Designing a minibinder against profilin

The target is profilin from frogs of the group Neobatrachia.

Target sequence: MSWNDYINNFVDGTVCTDAVILSLSPPHGVWAGHSSGNLCSVTAQEITPLISKDRNQLFINGIVLGGVKCSVLRDLWNEDSQQCLDARTKSSDGGTTFNIHMVRTNQAIVILKGGNGIHGGQLSQKCFDTIKYLRGVGY

Starting binder sequence: QALTYSDIFERMFERFRKSGGSDREQFESFREQLDKRERALRENGLSESEINRNLLEYLKAFFLSVVDDPDPEAEEIFDLIERRLQ

Here is the predicted structure of the unmutated complex.
């Protein structure tokens, strides 16, 4: 299964509307992403603070993904059983905002964006089997 | 100044107290994250006003992430948050 096949399996247009898979290690190159979404535009500069040891700045400053500012909802990045982070996009004009679920494996970061009304648990469920597989084969 | 978010959190929690499934579990995990966030903000020297604003924005973002369809109680909670952010 190619990296693009995982993206196509994640993005269904309702639960998950955008996705990206990138390297956990610098320079954080994108391995695959939904071509019409913005997550595939994520940069190393955006990822570097997200994976830093200084977690407090995430609560103070938030994070940026593909140019979109997000609030951190739950930081479980350094929790061995979860290794994930939940966020929600911000809107400068009061428009609709969306949940973001981010999860790391040994070599990858997987980021999913939810559709309207979708919570992090539904996104976590969307990628659960893939994350379990990747961790099991050393990715 | 006293933090003004705790009664909003209690109203949110009361709304979900009897709910089953992922919403309740997310709310219980959220309490832990709220405490962690408050401690981090205090340790970084933010003022009470800055902490309160940050936590109210956080409560708003969290509530949006778990409310599928607004009902009158949810609308009241959003209105309360907005008033306190002003």
């Amino acid at each position: 299964m190619s990296w693009n096949d995982y993206i196509n399996n994640f993005v269904d247009g309702t639960v998950c509307t955008d996705a990206v898979i990138l390297s956990l290690s610098p320079p954080h190159g994108v391995w695959a992403g939904h071509s019409s979404g913005n997550l595939c535009s994520v940069t190393a500069q955006e990822i570097t603070p997200l994976i830093s040891k200084d977690r407090n700045q995430l609560f103070i400053n938030g994070i940026v993904l593909g140019g979109v500012k997000c609030s951190v909802l739950r930081d479980l990045w350094n929790e061995d059983s979860q290794q994930c982070l939940d966020a929600r996009t911000k809107s400068s004009d009061g428009g609709t905002t969306f949940n973001i679920h981010m999860v790391r494996t040994n070599q990858a970061i997987v980021i999913l964006k939810g559709g309207n009304g979708i919570h992090g648990g539904q996104l976590s469920q969307k990628c659960f089997d893939t994350i379990k597989y990747l961790r099991g084969v050393g990715y | 100044q006293a933090l003004t978010y705790s009664d909003i959190f209690e109203r949110m929690f009361e709304r979900f107290r009897k709910s089953g499934g992922s919403d309740r579990e997310q709310f219980e995990s959220f309490r832990e994250q709220l405490d962690k966030r408050e401690r981090a903000l205090r340790e970084n020297g933010l003022s009470e006003s800055e902490i309160n604003r940050n936590l109210l924005e956080y409560l708003k973002a969290f509530f949006l992430s778990v409310v599928d369809d607004p009902d009158p109680e949810a609308e009241e909670i959003f209105d309360l948050i907005e008033r306190r952010l002003q």

All structures and binding effects here are computational predictions, with no experimental measurements behind them.

The first mutant combines A40S and A61I. Binder Ala40, in helix 2, packs against the target's Asn56 and Phe59, while Ala61, in helix 3, grazes Ser71, Leu73 and Arg88. The pair ranks far worse than the starting design, which remains the current lead. No reliable binding pose emerges. A hydroxyl at 40 or a branched side chain at 61 may fit poorly, but the effects cannot be separated.

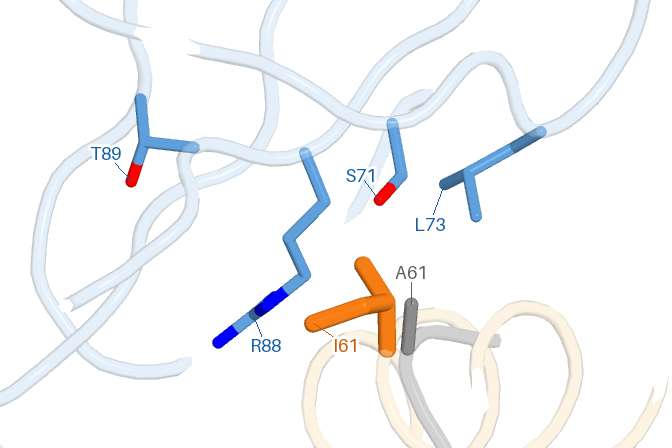
A61I near target Ser71, Leu73 and Arg88, with the old side chain in gray, the new one in orange and target residues in blue. Each close-up shows one of several predicted models, with close polar atoms joined by dashes; the text goes by what most predictions agree on, which may be fewer bonds.

E43D shortens a helix 2 glutamate that only brushes the target's Asn56. It is predicted to be tolerated, ranking about level with the current lead, and is not kept. Asp43 has no lasting contact with profilin, so the original touch probably contributes little.

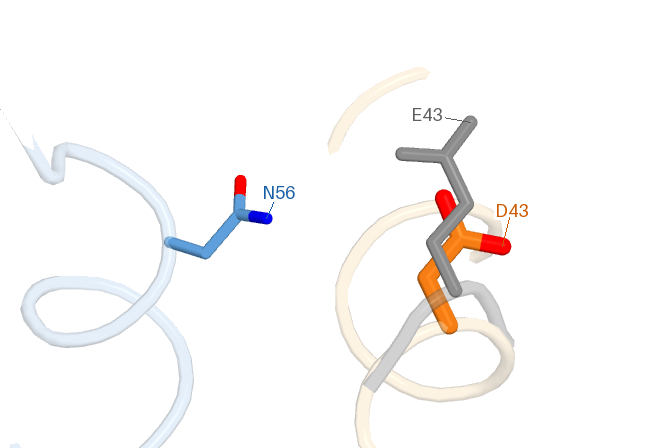
E43D beside target Asn56.

D23S removes a negative charge from a helix 2 position with no persistent target contact. The ranking is essentially unchanged, and the current lead stays. Ser23 also makes no regular contact, which likely explains the indifference.

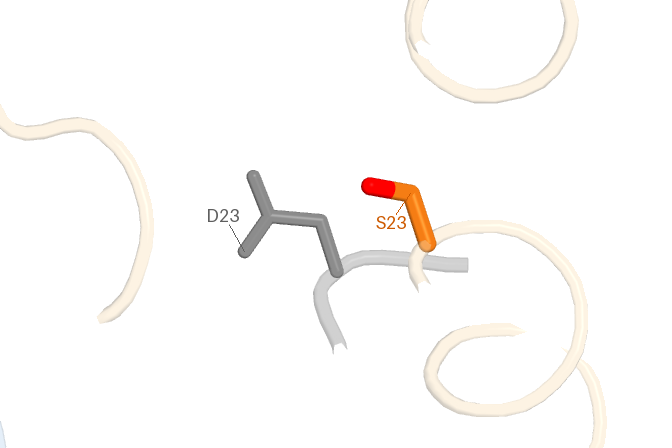
D23S, with no target residue close enough to be drawn.

The next mutant pairs D23L at that position with Y58F in helix 3, where Tyr58 packs against the target's Leu73 and hydrogen-bonds to its backbone. It ranks about the same and is not adopted. Leu23 stays out of the interface, and Phe58 keeps the packing without the hydrogen bond. Elsewhere, binder Ser65 gains a hydrogen bond to Asn99, and binder Gln33 loses one to the Asp75 backbone. The tyrosine hydroxyl appears dispensable here.

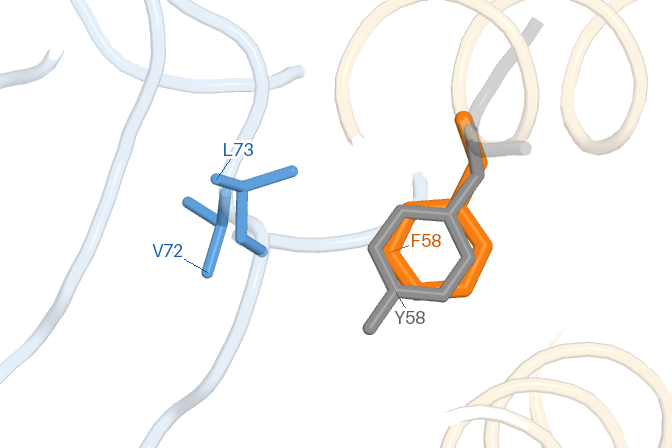
Y58F beside target Val72 and Leu73.

A40V and S65T each introduce a branched side chain, replacing the alanine against the target's Asn56 and Phe59 and a helix 3 serine against Arg88. This mutant ranks lower and is dropped. Its placement on profilin is uncertain. Branching next to the backbone is often awkward in a helix and could crowd either site.

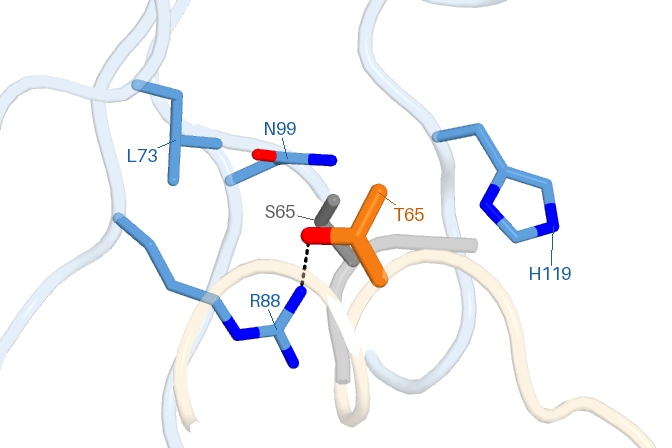
S65T among target Leu73, Arg88, Asn99 and His119.

Q33R and A61Q come next. Binder Gln33, in helix 2, lies against the target's Arg74 and hydrogen-bonds to the Asp75 backbone, while Ala61 sits lightly by Ser71, Leu73 and Arg88. The combination is predicted to destabilize the complex severely, so the current lead stands. There is no dependable pose to inspect, but Arg33 might be repelled by Arg74, and Gln61 might be too long for its site.

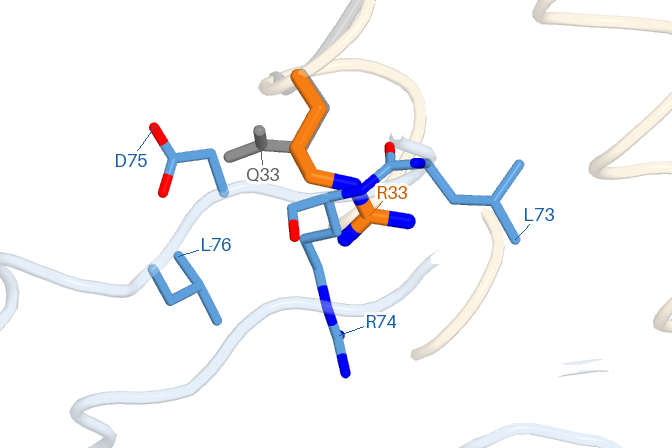
Q33R near target Arg74 and Asp75.

Q33Y alone puts an aromatic ring in place of the glutamine that contacts the target's Arg74 and Asp75. It ranks far lower and is discarded. The binder no longer takes up a well-defined position, and this time a single mutation is responsible. Probably the rigid ring cannot reproduce the slender amide's fit and backbone hydrogen bond.

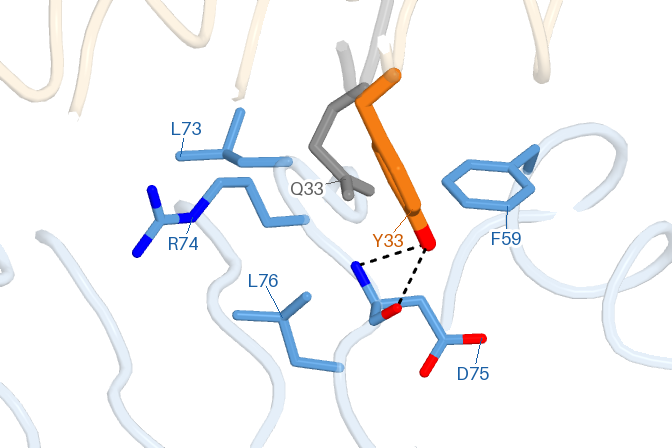
Q33Y near target Phe59, Arg74 and Asp75.

Another mutant joins A40N, facing the target's Asn56 and Phe59, with F62Y, at a helix 3 phenylalanine that just reaches Leu73. The pair is predicted to be highly damaging and is set aside. No trustworthy pose is found. Every replacement of Ala40 so far has been in a lower-ranking mutant, suggesting a tight space, although each came with a second mutation.

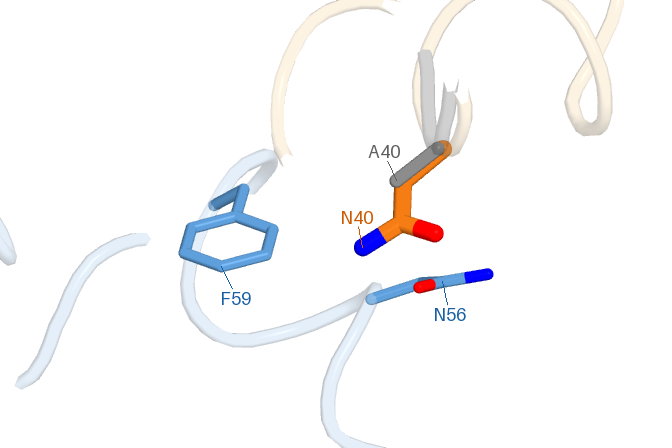
A40N against target Asn56 and Phe59.

K36R changes a helix 2 lysine that hydrogen-bonds to the backbone of the target's Asp75. It is predicted to stabilize the complex and becomes the current lead. Arg36 keeps that bond, adds a salt bridge to Asp75 and packs against Phe59, while binder Ser65 picks up a hydrogen bond to Asn99. The charge is unchanged, so the benefit likely comes from arginine's reach and its flat guanidinium group, which can engage a carboxylate while the side chain rests against a ring.

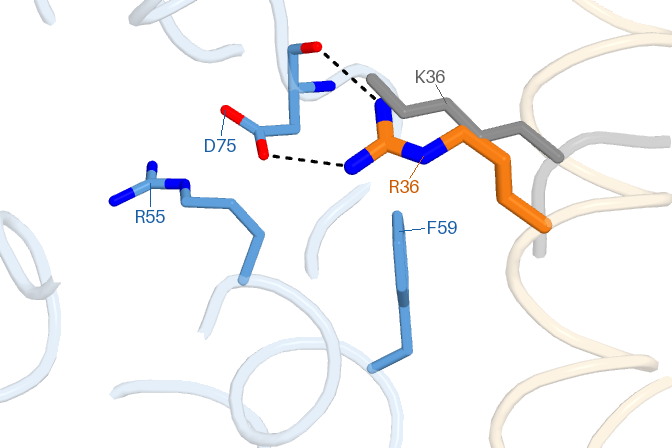
K36R with target Arg55, Phe59 and Asp75.

L41W and E43K both lie in helix 2, where Leu41 packs against the target's Ile60 and Glu43 skims Asn56. The mutant ranks much worse, and the current lead is retained. The prediction settles on no convincing arrangement. Since position 43 seemed to contribute little earlier, tryptophan crowding Ile60 is the likelier cause, though the charge reversal may also matter.

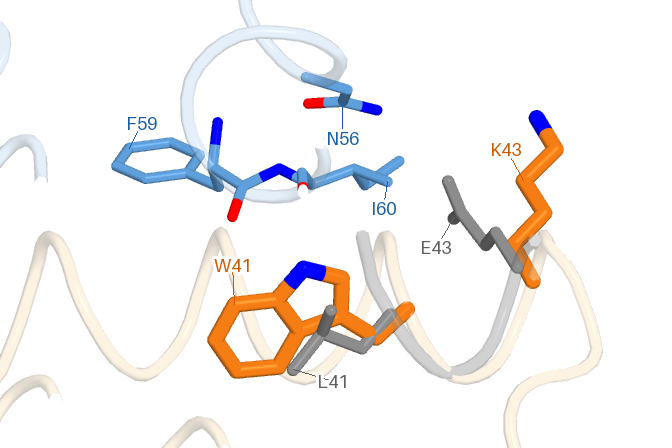
L41W and E43K near target Asn56, Phe59 and Ile60.

F62Y returns, now with V66F. Both are in helix 3, with Phe62 at the edge of the target's Leu73 and Val66 in faint contact with His119. The pair is predicted to be advantageous, and both mutations enter the current lead. Tyr62 still only grazes Leu73, but Phe66 packs against Leu73, Asp86 and Gly120, and binder Arg36 now also packs against Asp75. The new ring plausibly fills space that valine left empty, although neither mutation is tested alone. The acceptance of Tyr62 also points to A40N as the trouble in their earlier pairing.

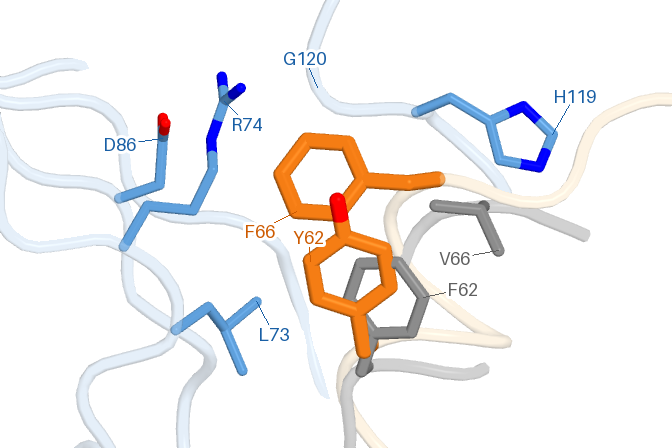
V66F and F62Y with target Leu73, Asp86, His119 and Gly120.

R36G removes the side chain that engages the target's Phe59 and Asp75, and L64W enlarges a helix 3 leucine lying against Arg88. Together they rank far lower and are rejected. The binding geometry cannot be established. Glycine cannot form the salt bridge and tends to weaken helices, while tryptophan may be too bulky beside Arg88, so either could be responsible.

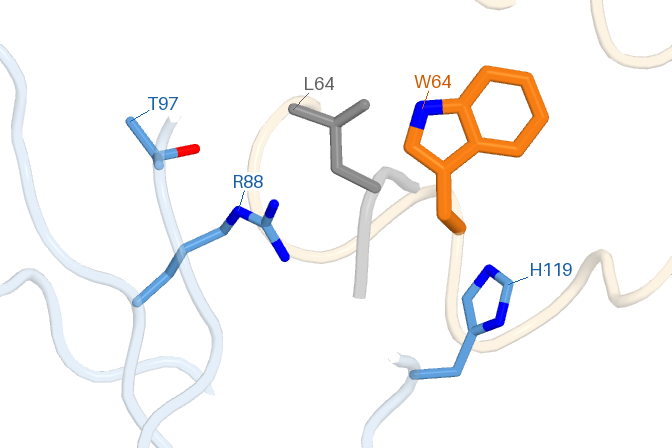
L64W near target Arg88, Thr97 and His119.

A61Y is tested with V67A. In the current lead, Ala61 packs against the target's Arg88, and Val67, in the loop after helix 3, hydrogen-bonds through its backbone to His119. The predicted effect is strongly destabilizing, and neither mutation is kept. Tyr61 reaches Ser71, Arg88 and Lys90, but Ala67 scarcely meets His119, which bonds to the backbone of binder Phe66 instead. Packing is also lost between Gln33 and Asp75, Ala40 and Phe59, and Asp68 and His119, naming the binder residue first. The large ring may gain its own contacts by nudging the binder out of place.

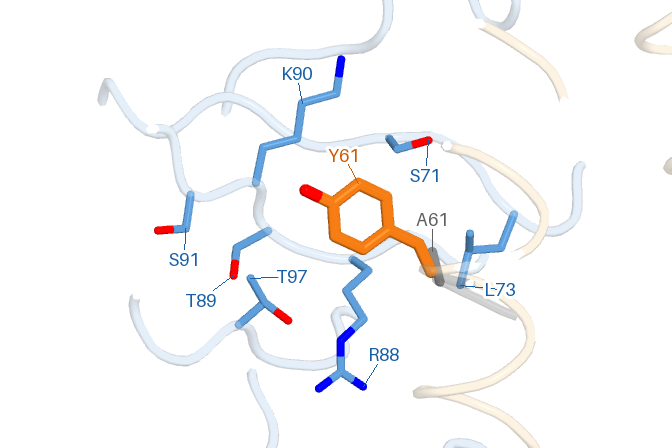
A61Y among target Ser71, Arg88 and Lys90.

R37E and D68Q alter two polar contacts. Binder Arg37, in helix 2, packs against the target's Phe59 and hydrogen-bonds to the backbones of Phe59 and Val72, while loop residue Asp68 packs against and hydrogen-bonds to His119. The mutant ranks far worse and goes no further. The binder adopts a different pose, with Glu37 against Lys90 and Gln68 lacking a regular partner. Glutamate cannot donate hydrogen bonds to backbone carbonyls as arginine does, so an anchor is probably lost, though D68Q may contribute.

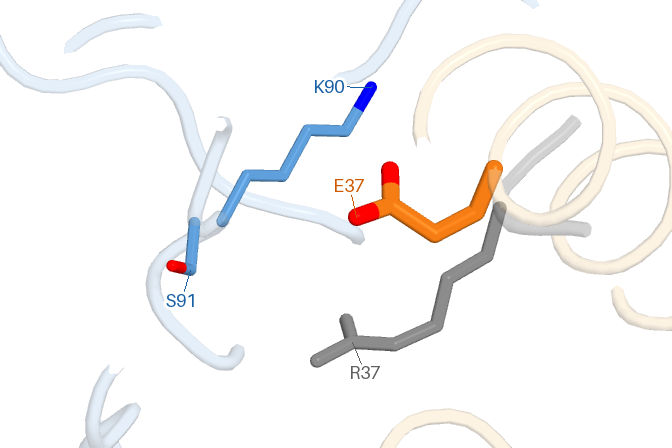
R37E with target Lys90 and Ser91.

Q33N and R36H shorten the two helix 2 residues that hydrogen-bond to the target's Asp75 backbone. This is predicted to be very damaging, leaving the current lead in place. Asn33 makes only glancing contacts, and His36 keeps Phe59 but bonds to Asn56 instead of Asp75. Binder Asn44 gains a hydrogen bond to Gln57, while Ala40 loses its packing on Phe59. Both new side chains seem too short to hold Asp75.

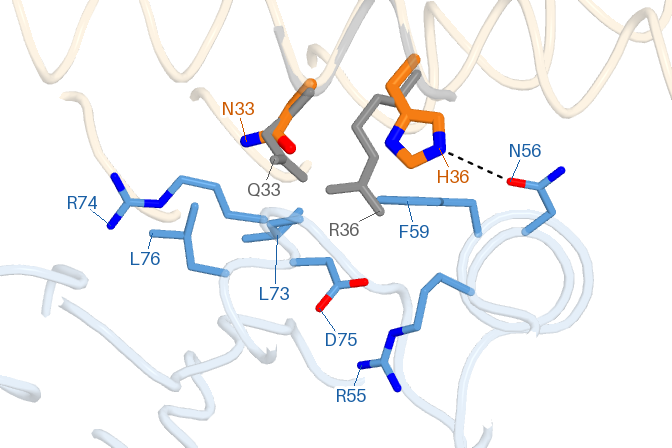
Q33N and R36H near target Asn56, Phe59, Arg74 and Asp75.

R36K restores lysine at the position contacting the target's Phe59 and Asp75, and N44A trims a helix 2 asparagine that rests on Ile60. The mutant ranks lower and is not carried forward. Ala44 still packs against Ile60, whereas Lys36 retains Phe59 but loses Asp75. This agrees with the earlier gain from arginine, although a cost from N44A cannot be excluded.

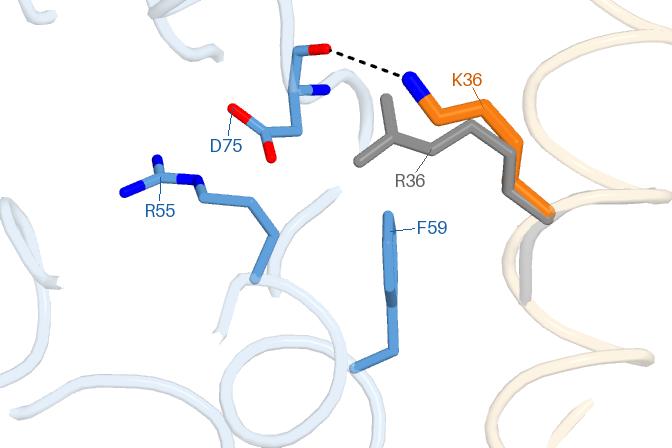
R36K with target Arg55, Phe59 and Asp75.

Y58K and A61D place opposite charges about a turn apart in helix 3. Tyr58 packs against the target's Leu73 and bonds to its backbone, and Ala61 lies against Arg88. The mutant ranks higher and becomes the current lead. Lys58 only brushes Ser71 and Val72, while Asp61 hydrogen-bonds to Ser71 and packs against Leu73 and Arg88. Binder Ala40 trades Phe59 for Ile60, and Ser65 loses its bond to Asn99. A short, acidic side chain may suit the spot between a hydroxyl and an arginine better than isoleucine, glutamine or tyrosine did. Removing the ring at 58 may also make room, so the credit belongs to the pair.

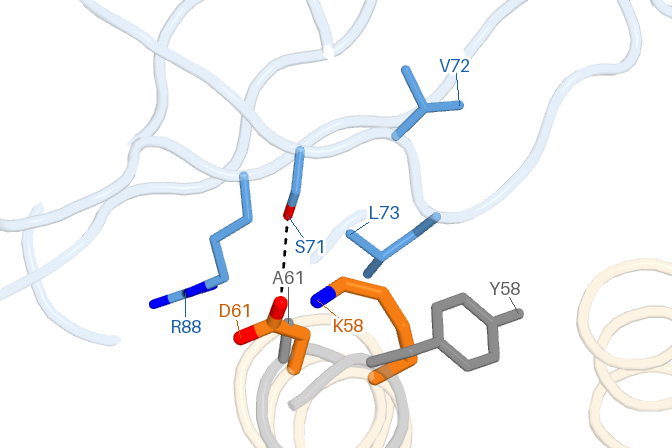
A61D and Y58K with target Ser71, Val72, Leu73 and Arg88.

K58F and L64I change the lysine lightly touching the target's Ser71 and Val72, and the leucine that packs against Arg88 and bonds to it through the backbone. The pair ranks worse and is not retained. Phe58 packs against Leu73, but binder Asp61 loses that contact, and Ile64 keeps its packing without the hydrogen bond. New contacts from binder Ala40 to Phe59, Glu43 to Asn56 and Tyr62 to Arg74 evidently do not compensate. Phenylalanine was tolerated at 58 alongside Ala61, so competition with Asp61 or the lost bond at 64 may explain the drop.

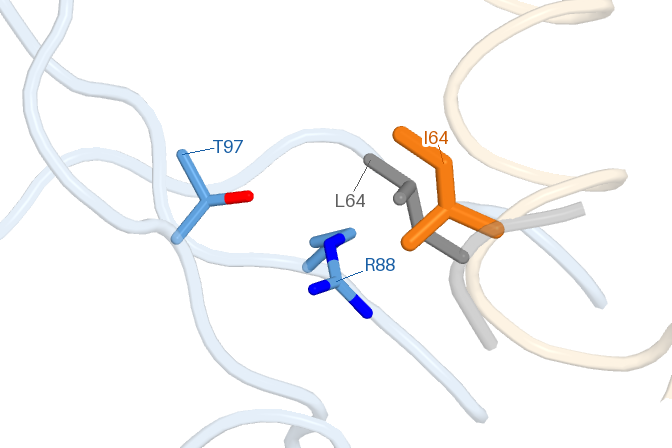
L64I beside target Arg88 and Thr97.

The best design overall carries K36R, Y58K, A61D, F62Y and V66F. It ranks far better than the starting design, and its interface is predicted with confidence.

Final binder sequence: QALTYSDIFERMFERFRKSGGSDREQFESFREQLDRRERALRENGLSESEINRNLLEKLKDYFLSFVDDPDPEAEEIFDLIERRLQ

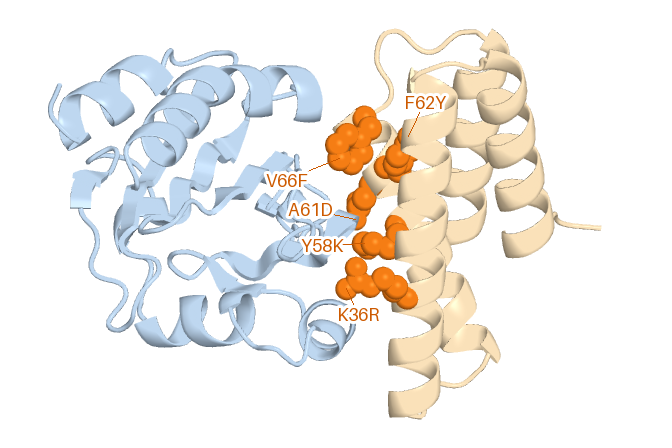
The final complex, with profilin in pale blue, the binder in pale orange and side chains that differ from the start as orange spheres.

Along binder helix 2, the predictions favor long side chains that donate hydrogen bonds: Gln33 for the target's Asp75 backbone, Arg36 for Asp75 and Phe59, and Arg37 for the backbones of Phe59 and Val72. They favor a small Ala40 against Asn56 and Ile60, with Leu41 and Asn44 also covering Ile60.

Along helix 3, they favor a short, acidic Asp61, accompanied by Lys58, beside the target's Ser71 and Arg88. Leu64 and Ser65 hold Arg88, with Ser65 also making a backbone hydrogen bond to Gly120. An aromatic Phe66 covers Leu73, Arg74, Asp86 and Gly120, and Val67 and Asp68 in the following loop meet His119.

Position 23 appears permissive, and position 43 accepts a shorter acid. The predictions argue against tyrosine at 33 and, less firmly because these mutations came in pairs, against shortening 33 or 36, reversing the charge at 37, enlarging 40, or placing bulky side chains at 41, 61 or 64.